# Designing a minibinder for a rose phosphatase

The target is a putative serine/threonine-protein phosphatase with EF-hands from Rosa chinensis.

Target sequence: MGRKDQTKPQKPEIMQKGVPYTRQQIIDIFKGYDKNGDGKLSWDEVKAAFAKLGALLPDYRAWRGRRCADADKDGFISLETELNELVTYTLELKYTPRSN

Starting binder sequence: NNLLKGKTEVLSPKELNEAGYIMFRQLVKMAGGRPSRVRSVLQIIKNEILKDYSPSTTRLIFENMIKFLRKSKSSRVREYGKIARDFLNQ

Folding the sequences together gives this model.
Amino acid sequence: MGRKDQTKPQKPEIMQKGVPYTRQQIIDIFKGYDKNGDGKLSWDEVKAAFAKLGALLPDYRAWRGRRCADADKDGFISLETELNELVTYTLELKYTPRSN
Amino acid sequence: NNLLKGKTEVLSPKELNEAGYIMFRQLVKMAGGRPSRVRSVLQIIKNEILKDYSPSTTRLIFENMIKFLRKSKSSRVREYGKIARDFLNQ
């Protein structure tokens, strides 16, 4: 079978709305994981955000997101200057909210 | 569409080691102690997770993963390494 559409597994579950998170919703989720309020996300915080979003492999997604966004290579993602690239990467994964 | 294609084509040895370690941990977790699940897990990782890398980069990531599998104290996990090598060679 050809999988030409963004390869997001469609599916389906019960009670699914089928609407992906918006850019602002993803921004808000990442910002919510800045536990220290220091304007940065650690690797663990990015991993937790991807787990919340439903990533199959949160560790891998956090690693990829840091590679895309961590311009100063300090192991943190600056909410002010680096979040946009992380959010753009995350949007392309097309996560959807799921009912509990 | 490979929107990150340019960034995924160049992984340093350090980055390959990091990705390989992540894949090693995930394979052990997803196999759930069952060698018979290893091939299907590797297929999922290759096709759904690593799809925006080139085949050669994917192979390098899996080679680093196999390095970690082979170092395990568990004979079962070392067997996963043999299965993964066979998977790569087909």
């Amino acid at each position: 079978m050809g999988r030409k559409d963004q390869t997001k597994p469609q599916k389906p579950e019960i009670m699914q709305k089928g609407v992906p998170y918006t850019r602002q919703q993803i921004i808000d989720i990442f910002k919510g994981y800045d536990k220290n309020g220091d304007g940065k996300l650690s690797w663990d915080e990015v991993k937790a955000a991807f787990a919340k979003l439903g990533a199959l492999l949160p560790d891998y997604r956090a690693w990829r997101g840091r590679r895309c966004a961590d311009a100063d290579k300090d192991g943190f993602i600056s909410l002010e200057t680096e979040l946009n690239e992380l959010v753009t990467y995350t949007l392309e994964l097309k996560y959807t909210p799921r009912s509990n | 569409n490979n929107l990150l294609k340019g960034k995924t084509e160049v992984l340093s040895p350090k980055e390959l080691n990091e990705a390989g370690y992540i894949m090693f941990r995930q394979l052990v977790k997803m196999a759930g102690g069952r060698p018979s699940r290893v091939r299907s897990v590797l297929q999922i990782i290759k096709n759904e997770i690593l799809k925006d890398y080139s085949p050669s980069t994917t192979r390098l990531i899996f080679e680093n993963m196999i390095k970690f599998l082979r170092k395990s104290k568990s004979s079962r996990v070392r067997e996963y390494g043999k299965i993964a090598r066979d998977f790569l060679n087909q």

All structures and outcomes here are computed rather than measured, and each effect is judged at the predicted binding interface.

## Round 1

Q: What happens when Asn1, at the binder's N-terminus, is changed to Thr?

A: The prediction is essentially unchanged. Neither small polar side chain keeps a lasting hold on the target, so the swap has little to act on. The starting design remains the incumbent, the best design so far and the one on which the next mutation is made.

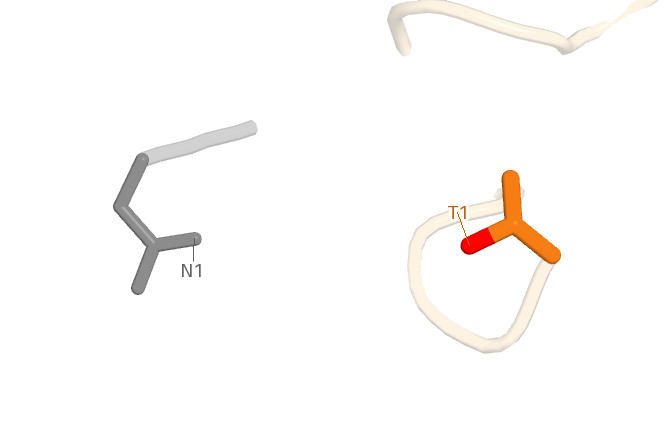
Asn1 to Thr, with the old binder overlaid on the new pose, the old side chain gray and the new one orange; target residues, blue in these close-ups, are too distant to appear here. In every panel, a dashed line is a polar contact in that particular model; the description keeps to bonds found in a majority of the models.

## Round 2

Q: How does Ala19 to Pro, in the binder's first helix, fare?

A: It gives a much better predicted binder. Both residues rest against the target's Trp63. Nearby, binder Glu18 trades its hydrogen bond to Trp63 for a salt bridge with target Arg66. Proline often disrupts helices, but here its rigid ring may fit the flat indole of tryptophan well or steady the local backbone. Pro19 is carried forward.

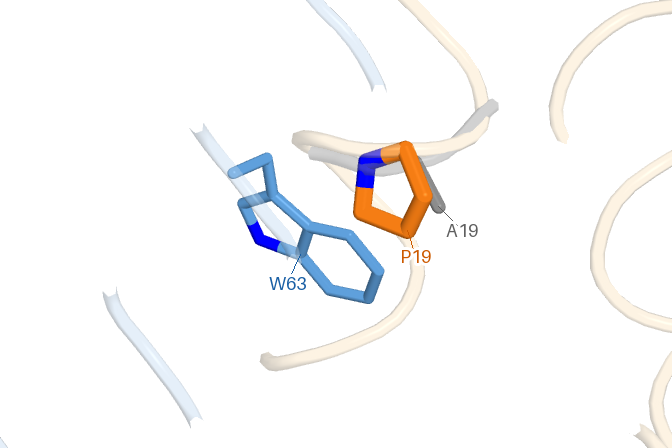
Ala19 to Pro beside target Trp63, with the old binder overlaid on the new pose.

## Round 3

Q: What is the effect of Glu18 to Leu, next door in the same helix?

A: The variant comes out far behind in the prediction. Leucine still lies against the target's Trp63 but cannot form glutamate's salt bridge with target Arg66. A new hydrogen bond from binder Asp52 to target Tyr60 does not compensate. The position seems to need a polar tip as well as a nonpolar stem, and Glu18 stays.

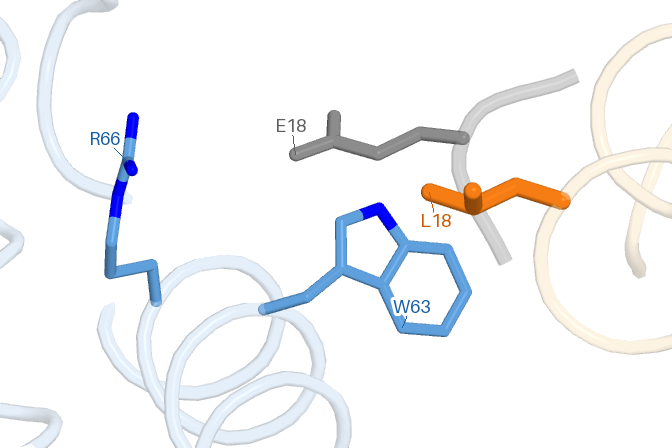
Glu18 to Leu, with target Trp63 and Arg66.

## Round 4

Q: What comes of Asn2 to Tyr in the binder's N-terminal loop?

A: It finishes level with the incumbent. Asparagine only grazes the target's Glu92. The larger tyrosine reaches target Cys68, Thr88, Tyr89 and Glu92, with a hydrogen bond to Glu85 and a backbone hydrogen bond to Glu92. These added contacts leave the flat result unexplained, and the mutation is not kept.

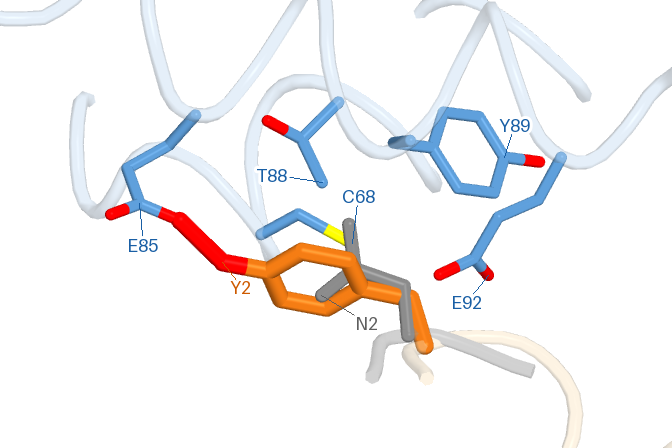
Asn2 to Tyr, with target Cys68, Glu85, Thr88, Tyr89 and Glu92.

## Round 5

Q: How does the design respond to Arg37 to Leu in its second helix?

A: The prediction hardly moves, and Arg37 stays. Neither residue engages the target consistently. The salt bridge from binder Glu18 to target Arg66 disappears without evident cost, which suggests that losing this bridge is not the whole explanation for round 3.

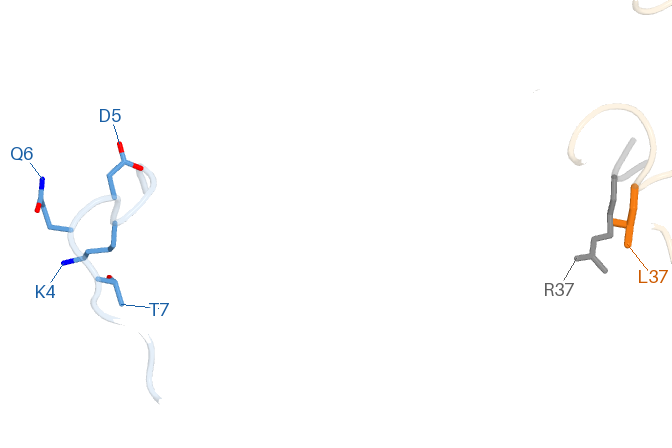
Arg37 to Leu, with target Lys4, Asp5, Gln6 and Thr7.

## Round 6

Q: What does Ile22 to His do in the binder's first helix?

A: It makes a much poorer predicted binder. Isoleucine nestles against the target's Asp59, Tyr60 and Trp63, whereas histidine loses Trp63. Binder Glu18 also loses its bridge to target Arg66, while binder Ile49 gains a backbone hydrogen bond to target Arg61. A flat, polar ring probably fills this largely aromatic site less well than a branched hydrocarbon. Ile22 is retained.

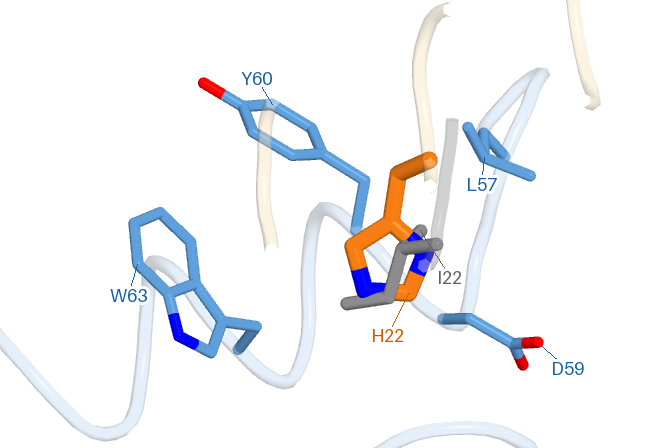
Ile22 to His, with target Leu57, Asp59, Tyr60 and Trp63.

## Round 7

Q: Where does Glu15 to Gln, also in the first helix, leave the design?

A: It comes out behind in the prediction. Glutamate forms a salt bridge with the target's Arg67, while glutamine only brushes Arg67 and Trp63. The two side chains are nearly the same size, so the missing negative charge is the likely cause. The incumbent keeps Glu15.

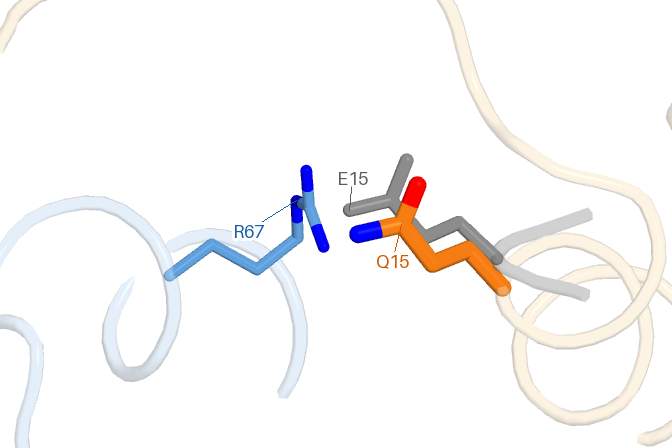
Glu15 to Gln, with target Arg67.

## Round 8

Q: What happens with Asn1 to Arg at the start of the binder?

A: There is no appreciable change in the prediction. The long, positive side chain just reaches the target's Glu92, which asparagine does not, but forms no salt bridge. Together with round 1, this suggests that the terminal residue contributes little. Asn1 remains.

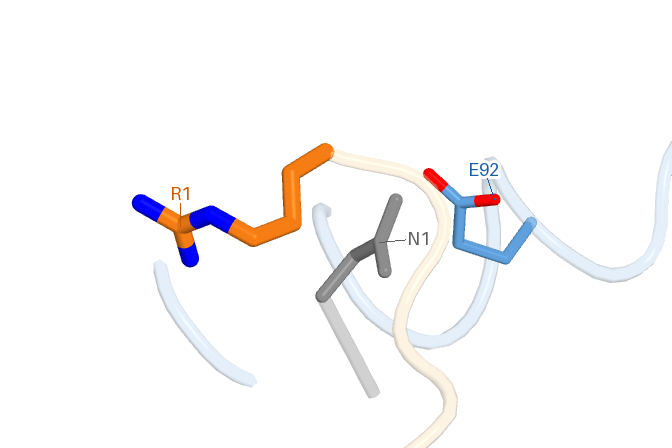
Asn1 to Arg near target Glu92, with the old binder overlaid on the new pose.

## Round 9

Q: How does Ile49 to Met, in the binder's second helix, turn out?

A: The result is a better predicted binder. Isoleucine touches the target's Leu56, Leu57 and Tyr60, while methionine keeps only Tyr60. Elsewhere, binder Leu3 gains contact with target Tyr89, binder Ile44 meets target Leu56, and binder Glu18 regains its hydrogen bond to target Trp63. Binder Leu50 loses Tyr60.

Methionine is flexible and unbranched, so it may adapt to the tyrosine ring and let the surrounding interface settle. Met49 joins Pro19 in the incumbent.

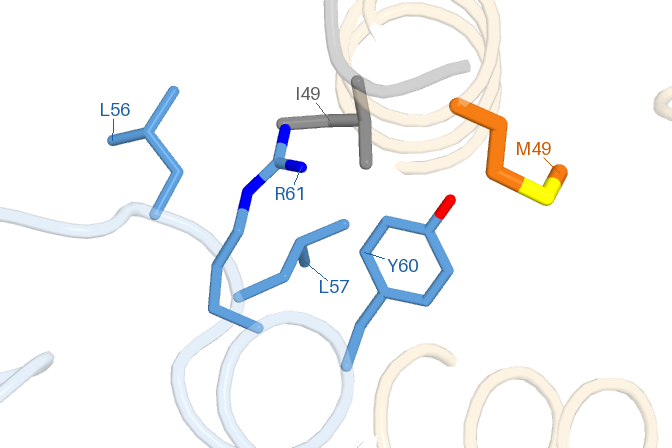
Ile49 to Met, with target Leu56, Leu57, Tyr60 and Arg61.

## Round 10

Q: What follows from Gly6 to Val in the binder's N-terminal loop?

A: The variant ties with the incumbent. Like glycine, valine only skims the target's Arg64. Binder Glu9 and Tyr53 gain polar links to that arginine, and binder Asp52 settles against target Tyr89. Meanwhile, binder Leu3 loses Tyr89 and binder Glu48 loses target Leu56. The shifts may cancel out, and Gly6 stays.

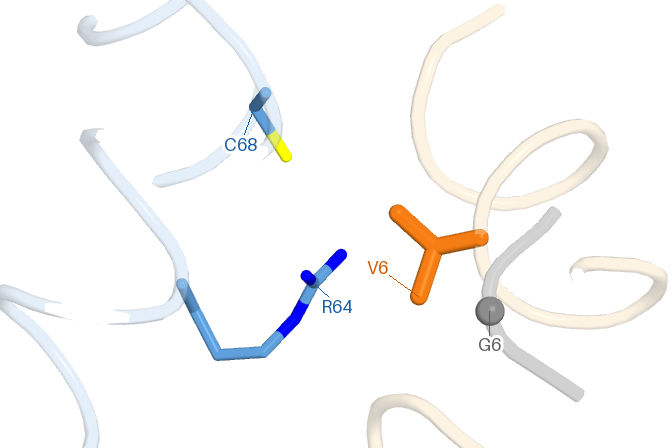
Gly6 to Val, with target Arg64 and Cys68.

## Round 11

Q: What does the prediction make of Glu48 to Met in the second helix?

A: This is a far poorer predicted binder. Glutamate lies along the target's Leu56 and Leu57 and holds target Arg61 through a salt bridge and a backbone hydrogen bond. Methionine touches the same residues but loses both polar links. Binder Met23 also loses Leu57, and an unfavorable approach of binder Lys51 to Arg61 disappears. Leaving the arginine without a polar partner here is the likely cost. Glu48 is retained.

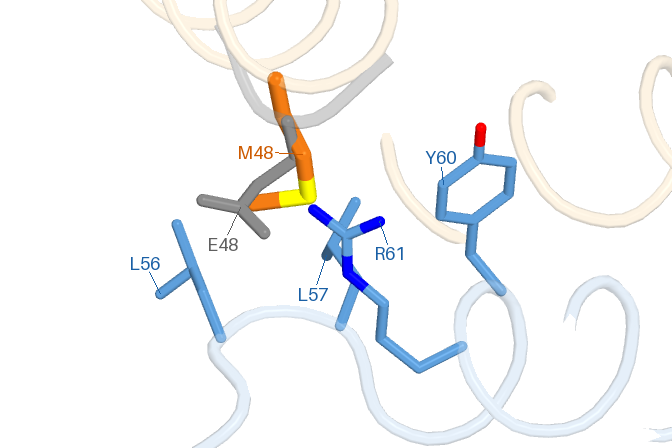
Glu48 to Met, with target Leu56, Leu57, Tyr60 and Arg61.

## Round 12

Q: How does Tyr53 to Phe, in the loop after the second helix, compare?

A: The two are about even in the prediction. Both rings sit against the target's Trp63 and Arg64, and phenylalanine also reaches target Tyr60. The mutation removes only a hydroxyl group, which therefore appears dispensable. The incumbent keeps Tyr53.

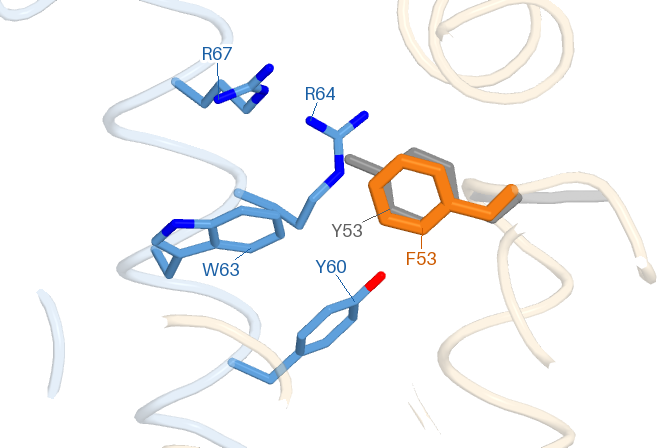
Tyr53 to Phe, with target Tyr60, Trp63, Arg64 and Arg67.

## Round 13

Q: What is the outcome of Glu9 to Gln, in the loop before the first helix?

A: The mutant falls behind in the prediction. Glutamate's salt bridge with the target's Arg67 gives way to a glancing contact. Binder Tyr53 gains a hydrogen bond to target Arg64 but leaves target Trp63. As in round 7, a neutral amide seems an inadequate partner for Arg67, so Glu9 stays.

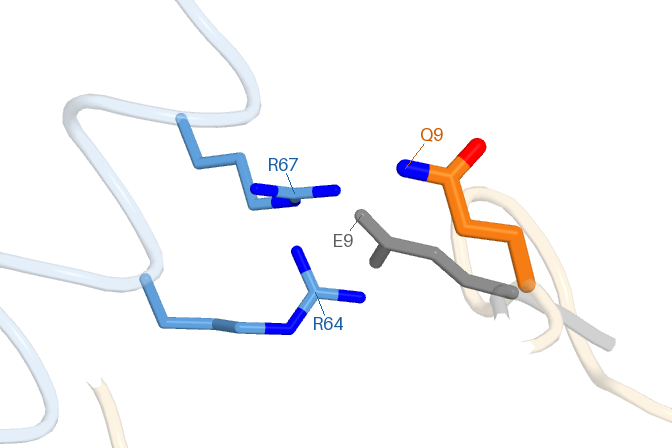
Glu9 to Gln, with target Arg64 and Arg67.

## Round 14

Q: What about Gly6 to Thr in the N-terminal loop?

A: It makes no real difference to the prediction and is not kept. Threonine, like glycine, stays at the fringe of the target's Arg64. Binder Glu9, Ile44 and Asp52 gain contacts with target Arg64, Leu57 and Tyr89 respectively, while binder Leu3 loses target Tyr89 and Glu92. Position 6 appears to tolerate a small branched side chain, polar or not.

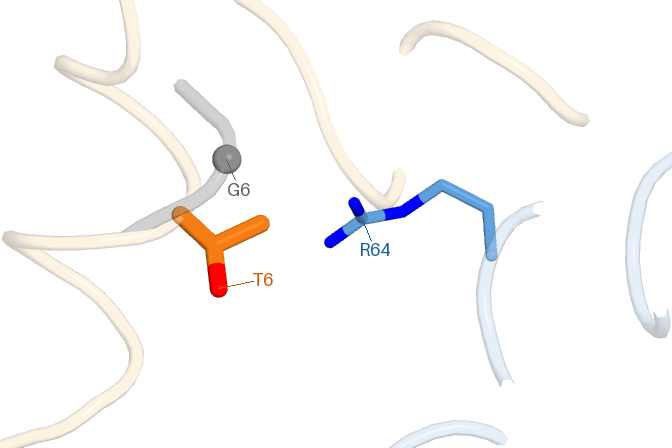
Gly6 to Thr, with target Arg64.

## Round 15

Q: What happens when the binder's Pro19 is changed back to Ala?

A: The reversal yields a poorer predicted binder. Alanine still meets the target's Trp63, but binder Tyr53 loses that residue and binder Leu3 loses target Tyr89. New polar links from binder Glu9 and Tyr53 to target Arg64 do not make up the difference. Proline is thus favored with either Ile49 or Met49, perhaps for its shape and rigidity, and it stays.

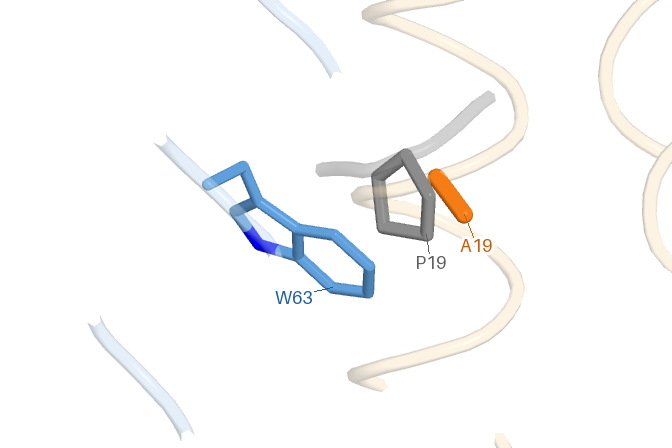
Pro19 to Ala, with target Trp63.

## Round 16

Q: How does Asp52 to Lys, in the binder's second helix, fare?

A: It lands far behind in the prediction. Aspartate forms salt bridges with the target's Arg61 and Arg64 and hydrogen bonds with target Tyr60 and Tyr89. With lysine, the binder cannot be placed reliably on the target, so its contacts cannot be described. A positive charge between these arginines would be expected to repel them and break up the network. Asp52 remains.

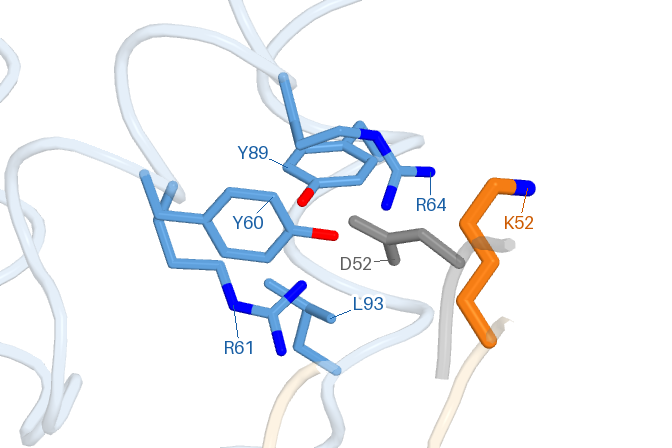
Asp52 to Lys, with target Tyr60, Arg61, Arg64, Tyr89 and Leu93.

## Round 17

Q: What does Ile22 to His do now that the binder carries Met49?

A: It comes out behind again, though by less than in round 6. This time histidine keeps the target's Trp63 and loses Asp59 and Tyr60. In neither setting does it span the whole patch that isoleucine covers, which supports the idea of a poorer fit. Ile22 stays.

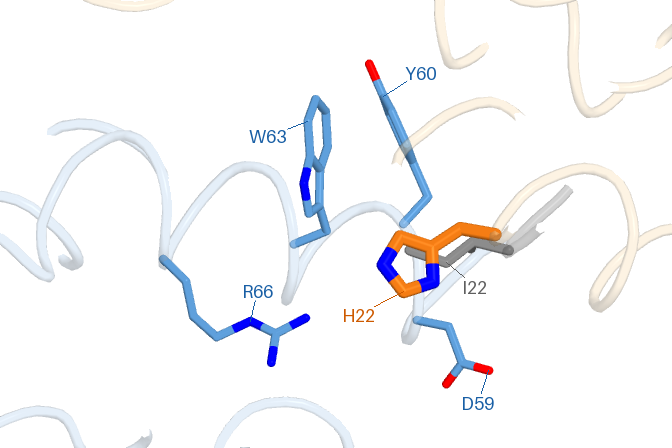
Ile22 to His, with target Asp59, Tyr60, Trp63 and Arg66.

## Round 18

Q: What comes of Gln26 to Asn in the binder's first helix?

A: The variant comes out ahead in the prediction. Glutamine leans against the target's Leu57 and Asp59. Asparagine, one methylene shorter, keeps Leu57 and forms a hydrogen bond with Asp59. Binder Asp52 also gains close contact with target Tyr89, while binder Ile45 loses Leu57. The shorter side chain probably places its amide at a better distance from the aspartate. Asn26 enters the incumbent.

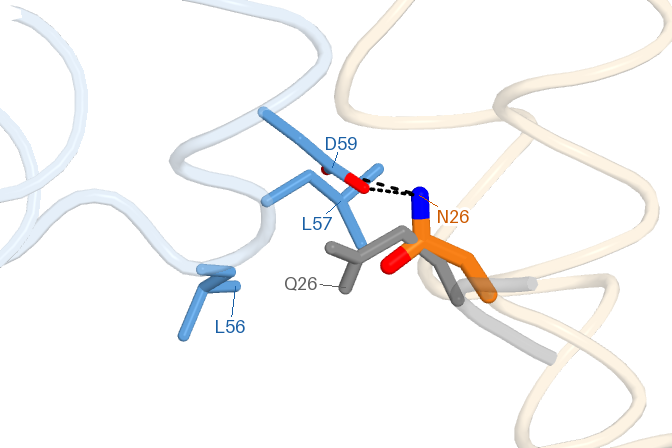
Gln26 to Asn, with target Leu56, Leu57 and Asp59.

## Round 19

Q: What is the effect of Glu48 to Gln in the second helix?

A: The prediction is about the same, so Glu48 stays. Glutamine preserves the contacts with the target's Leu56 and Leu57 and the backbone hydrogen bond to target Arg61, and it replaces the salt bridge with a hydrogen bond. Set beside methionine in round 11, this suggests that the position needs a polar partner for Arg61, but not necessarily a charged one.

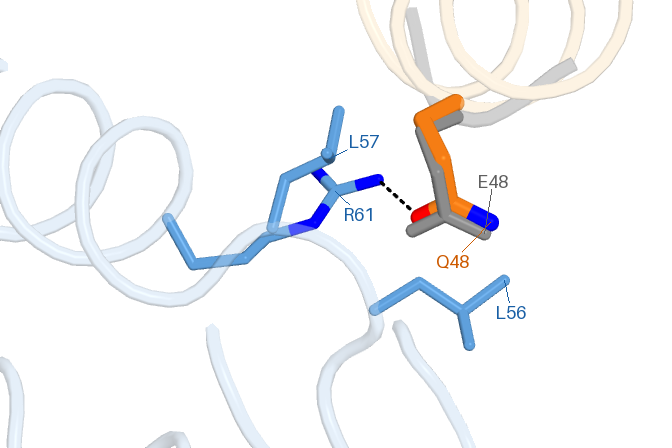
Glu48 to Gln, with target Leu56, Leu57 and Arg61.

## The final design

The best design overall carries Ala19 to Pro, Ile49 to Met and Gln26 to Asn. It is a far better predicted binder than the starting design, and its interface is modelled with confidence.

Final binder sequence: NNLLKGKTEVLSPKELNEPGYIMFRNLVKMAGGRPSRVRSVLQIIKNEMLKDYSPSTTRLIFENMIKFLRKSKSSRVREYGKIARDFLNQ

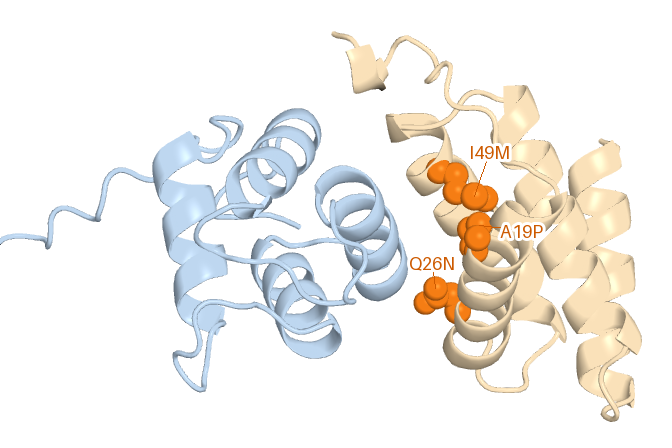
The whole final complex, with the target pale blue, the binder pale orange and the side chains that differ from the start shown as orange spheres.

## What this target wants from a binder

The predictions favor close nonpolar packing around the target's Tyr60 and Trp63. On the binder, that means proline at 19, isoleucine at 22, methionine at 49 and a ring at 53, where Tyr and Phe serve equally. Binder Met23 and Met30 cover target Leu57, and binder Leu3 meets target Tyr89, Glu92 and Leu93, though these positions are untested.

Around that core, the predictions favor acidic or polar partners for the target's arginines. Binder Asp52 pairs with Arg61 and Arg64, and binder Glu9 and Glu15 both do best with their charge facing Arg67. Binder position 48 accepts Glu or Gln opposite Arg61. Binder Glu18 supplies a hydrogen bond to target Trp63, and the short amide of binder Asn26 suits target Asp59.

The predictions disfavor lysine at binder position 52, histidine at 22, alanine at 19, glutamine at 9 or 15, and the nonpolar replacements tried at 18 and 48. The mutations at 1, 2, 6 and 37 make little difference, even when they add contacts, so the modelled gains lie in refining the fit around the target's Leu57, Asp59, Tyr60 and Trp63.